Substitutions in a minibinder against a bacterial HEPN domain-containing protein

The target was a bacterial HEPN domain-containing protein.

Target sequence: MPATDADLRHKVMQWLSYGEEDLQLARHGLTMKSAAPYRLIAYHAQQCAEKHLKAFLVCNRVDFPFTHNLSRLVELCQTCRDWPDEFLDAEELTPYAVTTRYPGEDEPVSRQEAVRAIAIAEQTAALVHEALKQAGLRLSGSS

Starting binder sequence: MTAEEKKAKIAEIFEDYARHVDPEDPEAESKKRFLKRLKEYLILQFDEFPDDESQQSFLKRFKKRGIRIARNDGNEEAAKAVEAVEV

Structure prediction before any mutation:
Amino acid sequence: MPATDADLRHKVMQWLSYGEEDLQLARHGLTMKSAAPYRLIAYHAQQCAEKHLKAFLVCNRVDFPFTHNLSRLVELCQTCRDWPDEFLDAEELTPYAVTTRYPGEDEPVSRQEAVRAIAIAEQTAALVHEALKQAGLRLSGSS
Amino acid sequence: MTAEEKKAKIAEIFEDYARHVDPEDPEAESKKRFLKRLKEYLILQFDEFPDDESQQSFLKRFKKRGIRIARNDGNEEAAKAVEAVEV
Repeated sequence: MPATDADLRHKVMQWLSYGEEDLQLARHGLTMKSAAPYRLIAYHAQQCAEKHLKAFLVCNRVDFPFTHNLSRLVELCQTCRDWPDEFLDAEELTPYAVTTRYPGEDEPVSRQEAVRAIAIAEQTAALVHEALKQAGLRLSGSS
Repeated sequence: MTAEEKKAKIAEIFEDYARHVDPEDPEAESKKRFLKRLKEYLILQFDEFPDDESQQSFLKRFKKRGIRIARNDGNEEAAKAVEAVEV
């Protein structure tokens, strides 16, 4: 049976909720006084952005591959609408999903990188929320 | 442009940006390491793009993002160097 609009909205909200949980965890990690886990903080910032991009694609009924490559997800999002230039910053987060895979292979993630990753995740979330609001307004506001 | 030529453009953009990182910036070495990490990752993952059009689109977005990052950092020389790379 085809998905209803109610089913679609539920799935979109589920992706957004999971992304918000990742962001909350990243922000909390940043408050540690010493031994802050910047690699994991940046990872969760990347997950926040990934899940928000996926929420937008689900809302627009666009299929996406199983990938952590945010450049691929951004490319798909661009097929749906124009985005302000700062939307592209999300692509910067892709390495953080990959670079935490094997101990000893990567340079340490710095505090500056973690802070920036959180800022990009927050920006991506805000842009997606606004885009979802406008998509709903366009569907219902045909006057 | 071939996929190898596009990867060379990615590397050129990163190298030009890194060359203009202010050596007196206390974050200079951290910025250069981040740029190197990102460059290496993007080159390795470039083949995930399914066709020439997607590769070209990414290259244009990557250049635009590089210019934006440089200008947000107040580094107009880096921005101009990146802007000069034809993609």

All structures were computed, and the effect of each substitution was inferred from those models rather than measured.

In the first step, asparagine in place of the binder's Ser57 was predicted to bind about as well as the starting design, which remained the template, the best design so far. Serine had only grazed the target's Glu75, and asparagine found no lasting partner, so little was at stake.

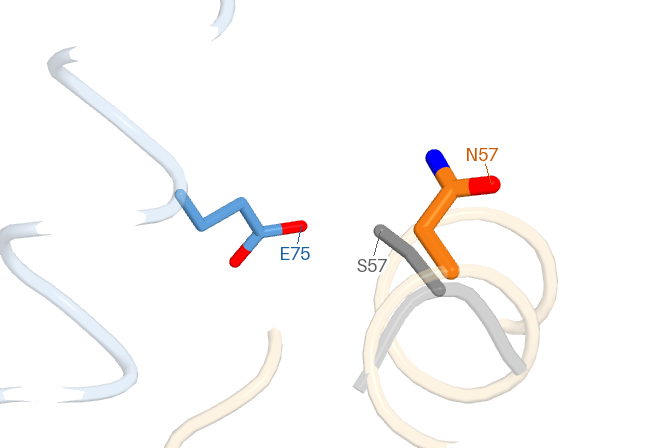
Asparagine (orange) in place of Ser57 (gray), with the target's Glu75 (blue). These views use one predicted model apiece and draw its polar contacts as dashes; the text follows the consensus of the predictions, so the two can differ.

Arginine in place of Ser54 yielded a binder expected to grip less firmly than the template, and was set aside. Serine had hydrogen-bonded to the target's Glu75. Although arginine can pair with glutamate, it may have been too long for this site; the variant could not be placed reliably enough to tell.

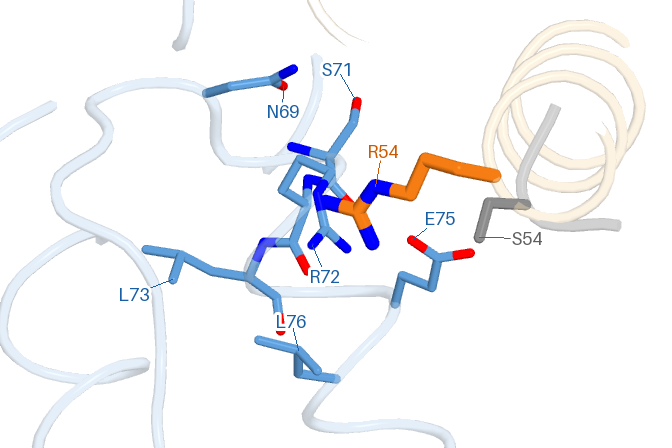
Arginine in place of Ser54, overlaid on the template's pose, near the target's Arg72 and Glu75.

A binder carrying phenylalanine in place of Tyr41, alanine in place of Pro50 and glutamate in place of Arg65 fell far below the template in predicted binding. The original residues had rested against the target's Pro95, Arg72 and Glu91, respectively, and the variant had no dependable binding geometry. Repulsion between the new glutamate and that Glu91 was plausible, but could not be separated from the other changes.

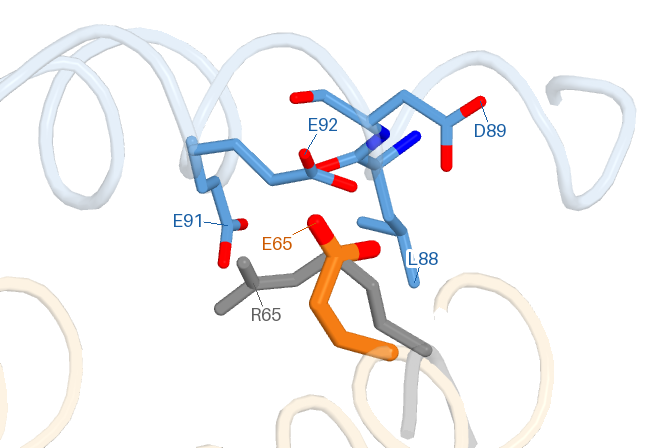
Glutamate in place of Arg65, with the target's Leu88, Asp89, Glu91 and Glu92.

With threonine in place of Ser30, methionine in place of Lys64 and threonine in place of Arg68, the modelled hold on the target loosened. The template's Lys64 and Arg68 formed salt bridges with the target's Asp85 and Asp89. Removing both positive charges probably hurt, although the new contacts were uncertain and no substitution was tested alone.

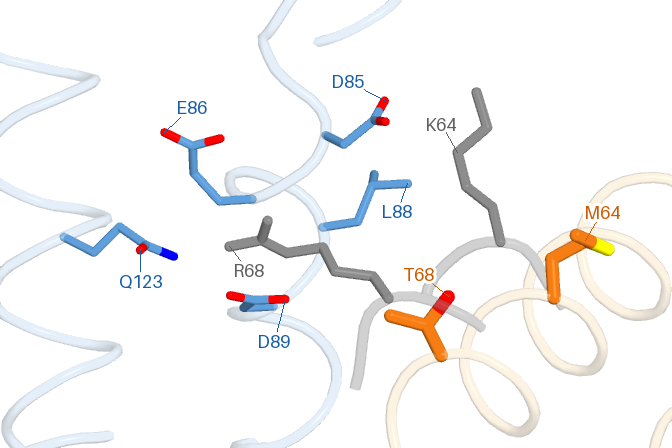
Threonine in place of Arg68 and methionine in place of Lys64, with the target's Asp85 and Asp89.

Relative to the template, leucine in place of Glu48 was predicted to bind far worse. Glutamate had hydrogen-bonded to Asn69 in a target loop. A hydrocarbon side chain cannot make that bond, which suggested a need for polarity here, though the model gave no trustworthy arrangement for the variant.

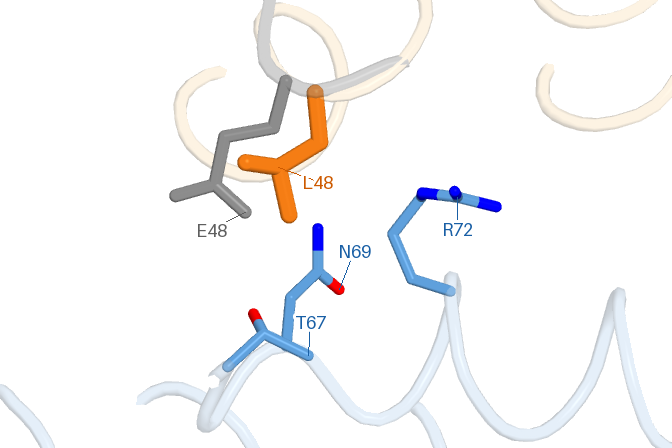
Leucine in place of Glu48, overlaid on the template's pose, near the target's Thr67, Asn69 and Arg72.

Leucine in place of Arg65 gave a far firmer computed grip, and this variant became the template. Arginine, on the binder's third helix, had lain against the target's Leu88 and Glu91 without forming a salt bridge. Leucine met the target's Glu91 and Glu92, while the binder's Gln45 gained contact with the target's Asn69 and a hydrogen bond to its Ser71. Glutamate has a nonpolar stem, and a compact hydrophobic neighbour may have let the surfaces settle together.

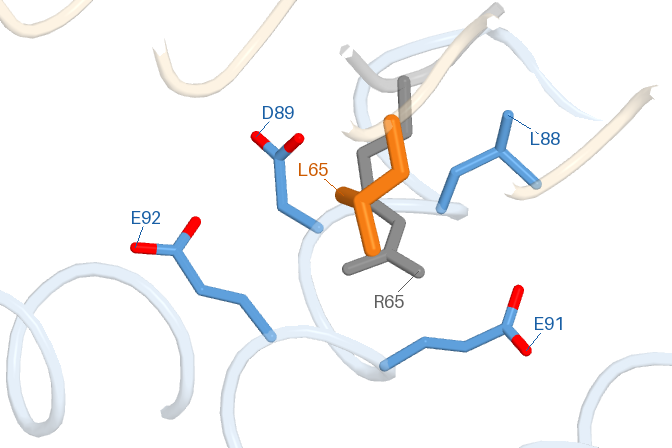
Leucine in place of Arg65, with the target's Leu88, Glu91 and Glu92.

Asparagine in place of Ser57, tried again, roughly matched the new template in predicted binding and was not kept. Neither side chain engaged the target consistently.

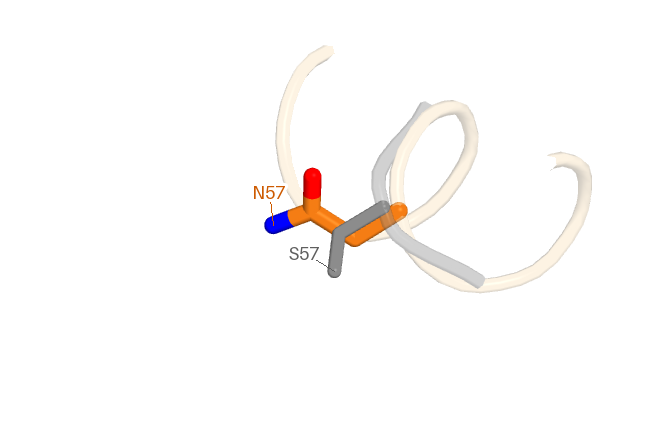
Asparagine in place of Ser57, with no target residue near enough to draw.

With glutamate in place of Tyr41, asparagine in place of Ser57 and asparagine in place of Phe58, the modelled hold tightened, and all three were carried forward. The rings at positions 41 and 58 had leaned on the target's Pro95 and Ser71, which their replacements only brushed, and Asn57 had no regular partner. Meanwhile the binder's Leu42 reached the target's Thr94, and Arg61 of the binder settled against the target's Val74 and Glu91. Shedding bulk perhaps improved the fit nearby, but no single substitution could be credited.

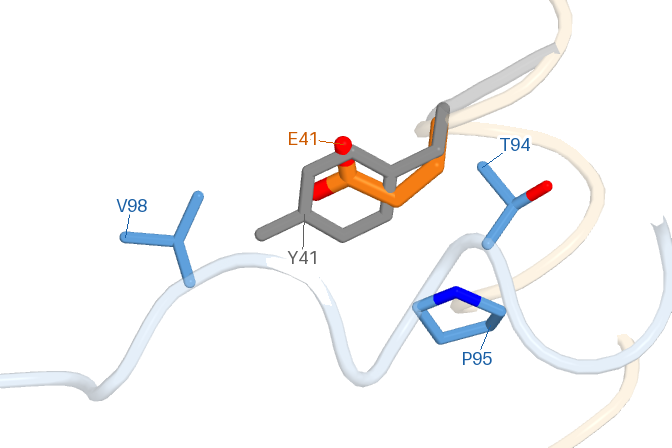
Glutamate in place of Tyr41, with the target's Thr94, Pro95 and Val98.

The next step combined arginine in place of Glu48, leucine in place of Ser54 and methionine in place of Arg61, and was predicted to bind worse than the template. Hydrogen bonds to the target's Asn69, Glu75 and Ser71 backbone disappeared, as did a salt bridge to its Glu91. Leucine and methionine still touched the target, but apparently did not offset the combined polar losses.

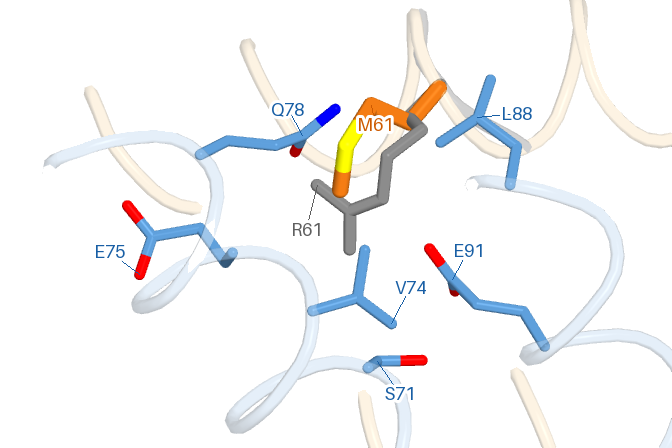
Methionine in place of Arg61, with the target's Ser71, Leu88 and Glu91.

Leucine in place of Gln45 yielded a binder expected to grip far less firmly than the template. Both residues lay against the target's Asn69, but only glutamine hydrogen-bonded to the backbone and side chain of its Ser71. Because the two are similar in size, the amide was probably what mattered. A new salt bridge between the binder's Glu41 and the target's Arg101 did not compensate.

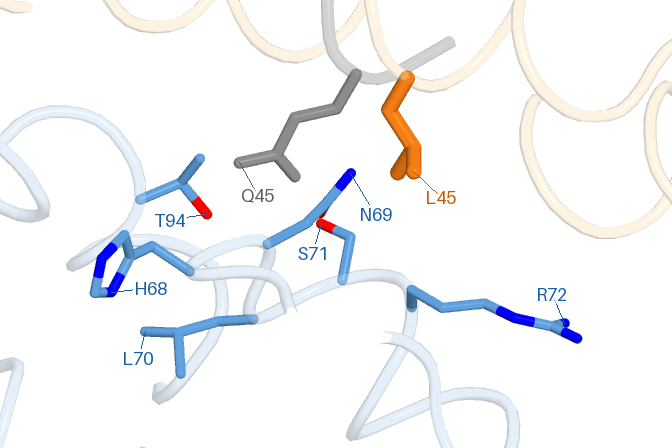
Leucine in place of Gln45, with the target's Asn69, Ser71 and Thr94.

The binder carrying proline in place of Asp73 greatly underperformed the template in predicted binding. Aspartate had merely skimmed the target's Gln112, so its contacts did not explain the loss. Proline lacks a backbone amide hydrogen and may have disturbed the third helix, although the variant's placement was unresolved.

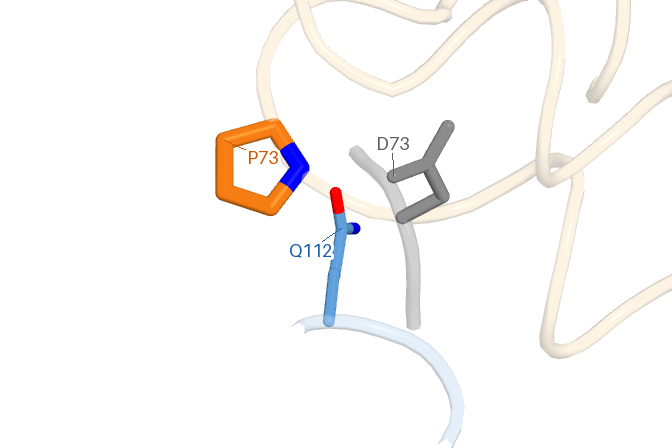
Proline in place of Asp73, overlaid on the template's pose, near the target's Gln112.

With serine in place of Arg61, the computed hold tightened, and the substitution entered the template. Arginine had hydrogen-bonded to the target's Ser71 backbone and formed a salt bridge with its Glu91, whereas serine hardly reached the surface. Elsewhere, however, the binder's Ser30 and Glu48 gained hydrogen bonds to the target's Ser110 and Thr67, and the binder's Pro50 returned to the target's Arg72. A long side chain with good contacts of its own may thus have hindered the wider fit.

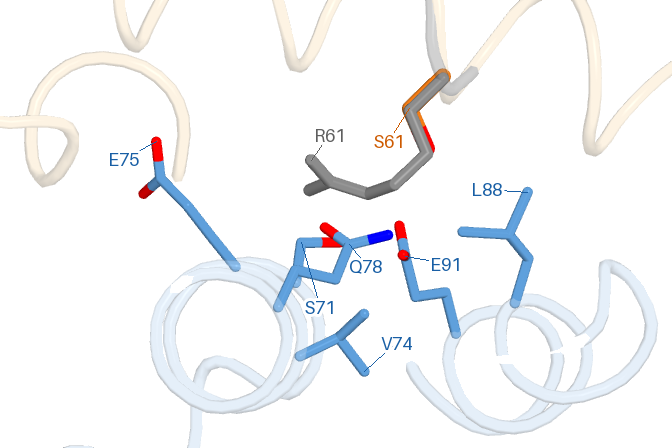
Serine in place of Arg61, with the target's Ser71, Val74, Leu88 and Glu91.

Relative to that template, tyrosine in place of Asn58 was predicted to bind far worse. The ring rested on the target's Ser71, but the target's Glu75 lost its hydrogen bonds from binder positions 58 and 54, and the binder's Lys64 lost its salt bridge. The added bulk probably displaced neighbours along the helix.

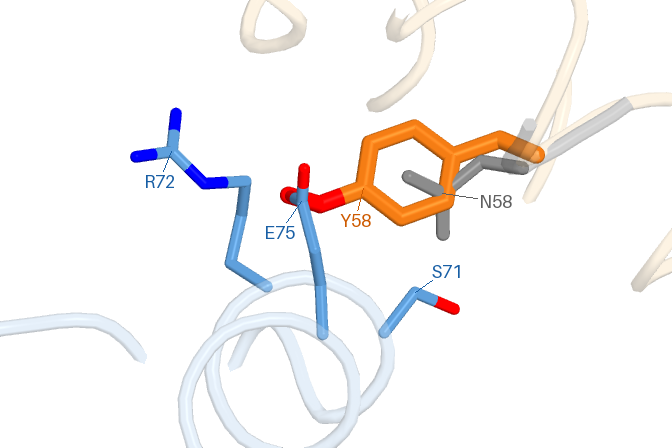
Tyrosine in place of Asn58, with the target's Ser71, Arg72 and Glu75.

Phenylalanine in place of Leu65 gave a much weaker modelled grip than the template's. It kept contact with the target's Glu91 and added Leu88, yet the adjacent binder residue, Lys64, lost its salt bridge to the target's Asp85. The site seemed to suit a medium aliphatic side chain better than a rigid ring.

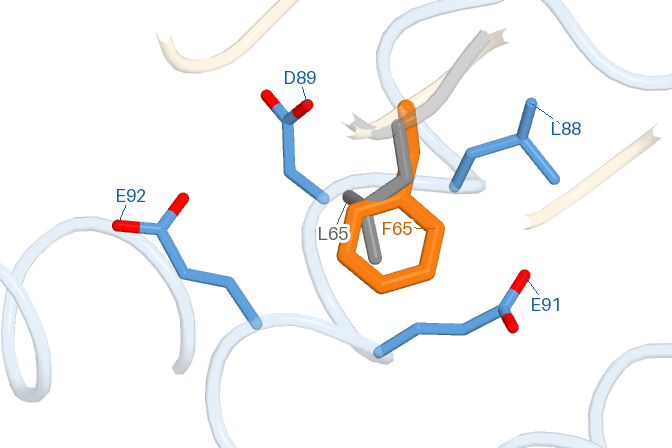
Phenylalanine in place of Leu65, with the target's Leu88, Glu91 and Glu92.

A binder carrying arginine in place of Ser30 came about level with the template in predicted binding and was not adopted. Serine's hydrogen bonds to the target's Ser110 and Glu113 gave way to a salt bridge with the same glutamate, apparently an even exchange.

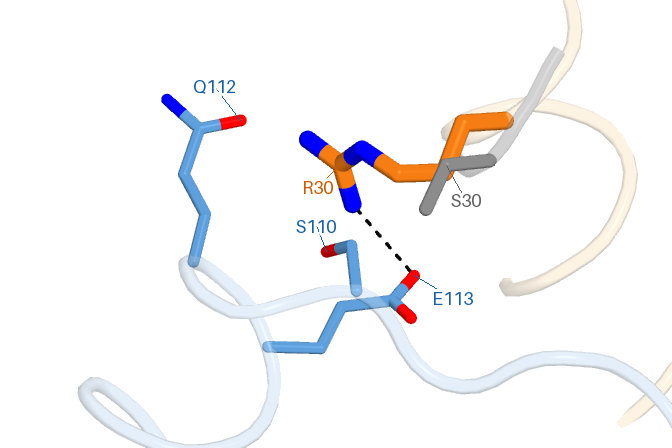
Arginine in place of Ser30, with the target's Ser110, Gln112 and Glu113.

With glutamine in place of Asn58, the expected hold was essentially unchanged, and the template kept asparagine. The longer amide hydrogen-bonded to the target's Glu91 instead of its Glu75, suggesting that either acidic partner would serve.

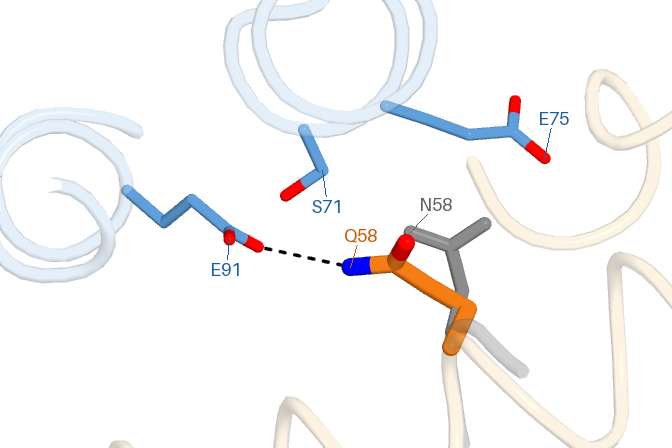
Glutamine in place of Asn58, with the target's Ser71, Glu75 and Glu91.

Compared with the template, glutamine in place of Ser61 was predicted to bind far worse. Where serine had made little contact, glutamine hydrogen-bonded to the target's Gln78, but the binder's Glu48, Pro50 and Asn58 lost their respective links to the target's Thr67, Arg72 and Glu75. As with arginine, a local gain seemed to cost contacts elsewhere.

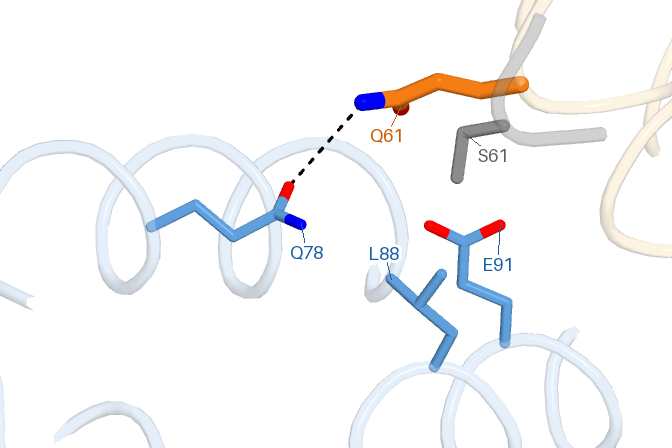
Glutamine in place of Ser61, with the target's Gln78, Leu88 and Glu91.

The best design overall therefore differed from the start by carrying Glu41, Asn57, Asn58, Ser61 and Leu65. It was predicted to bind far better, and its interface was modelled with confidence.

Final binder sequence: MTAEEKKAKIAEIFEDYARHVDPEDPEAESKKRFLKRLKEELILQFDEFPDDESQQNNLKSFKKLGIRIARNDGNEEAAKAVEAVEV

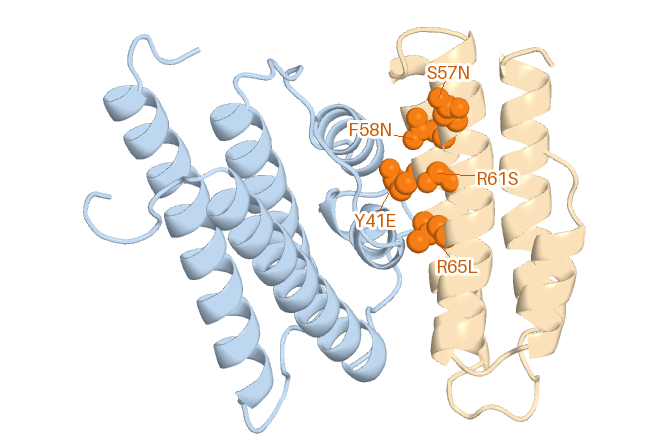
The final complex, with the target pale blue, the binder pale orange and the side chains that differ from the start as orange spheres.

The predictions favored a binder that met this largely acidic surface with compact side chains and well-placed hydrogen bonds. On the third helix, that meant leucine at 65, a small residue at 61, serine at 54 beside the target's Glu75, and an amide at 58. Positive charges at 64 and 68 faced the target's Asp85 and Asp89, though they were tested only in combination. On the second helix, polar Gln45 and Glu48 suited the target's stretch from Thr67 to Ser71, while the binder's Phe34 and Leu38, never varied, covered the target's Pro95. Binder positions 30 and 57 tolerated the single substitutions tried. The models disfavored leucine at 45 or 48, long side chains at 54 or 61, aromatic rings at 58 or 65, and proline at 73.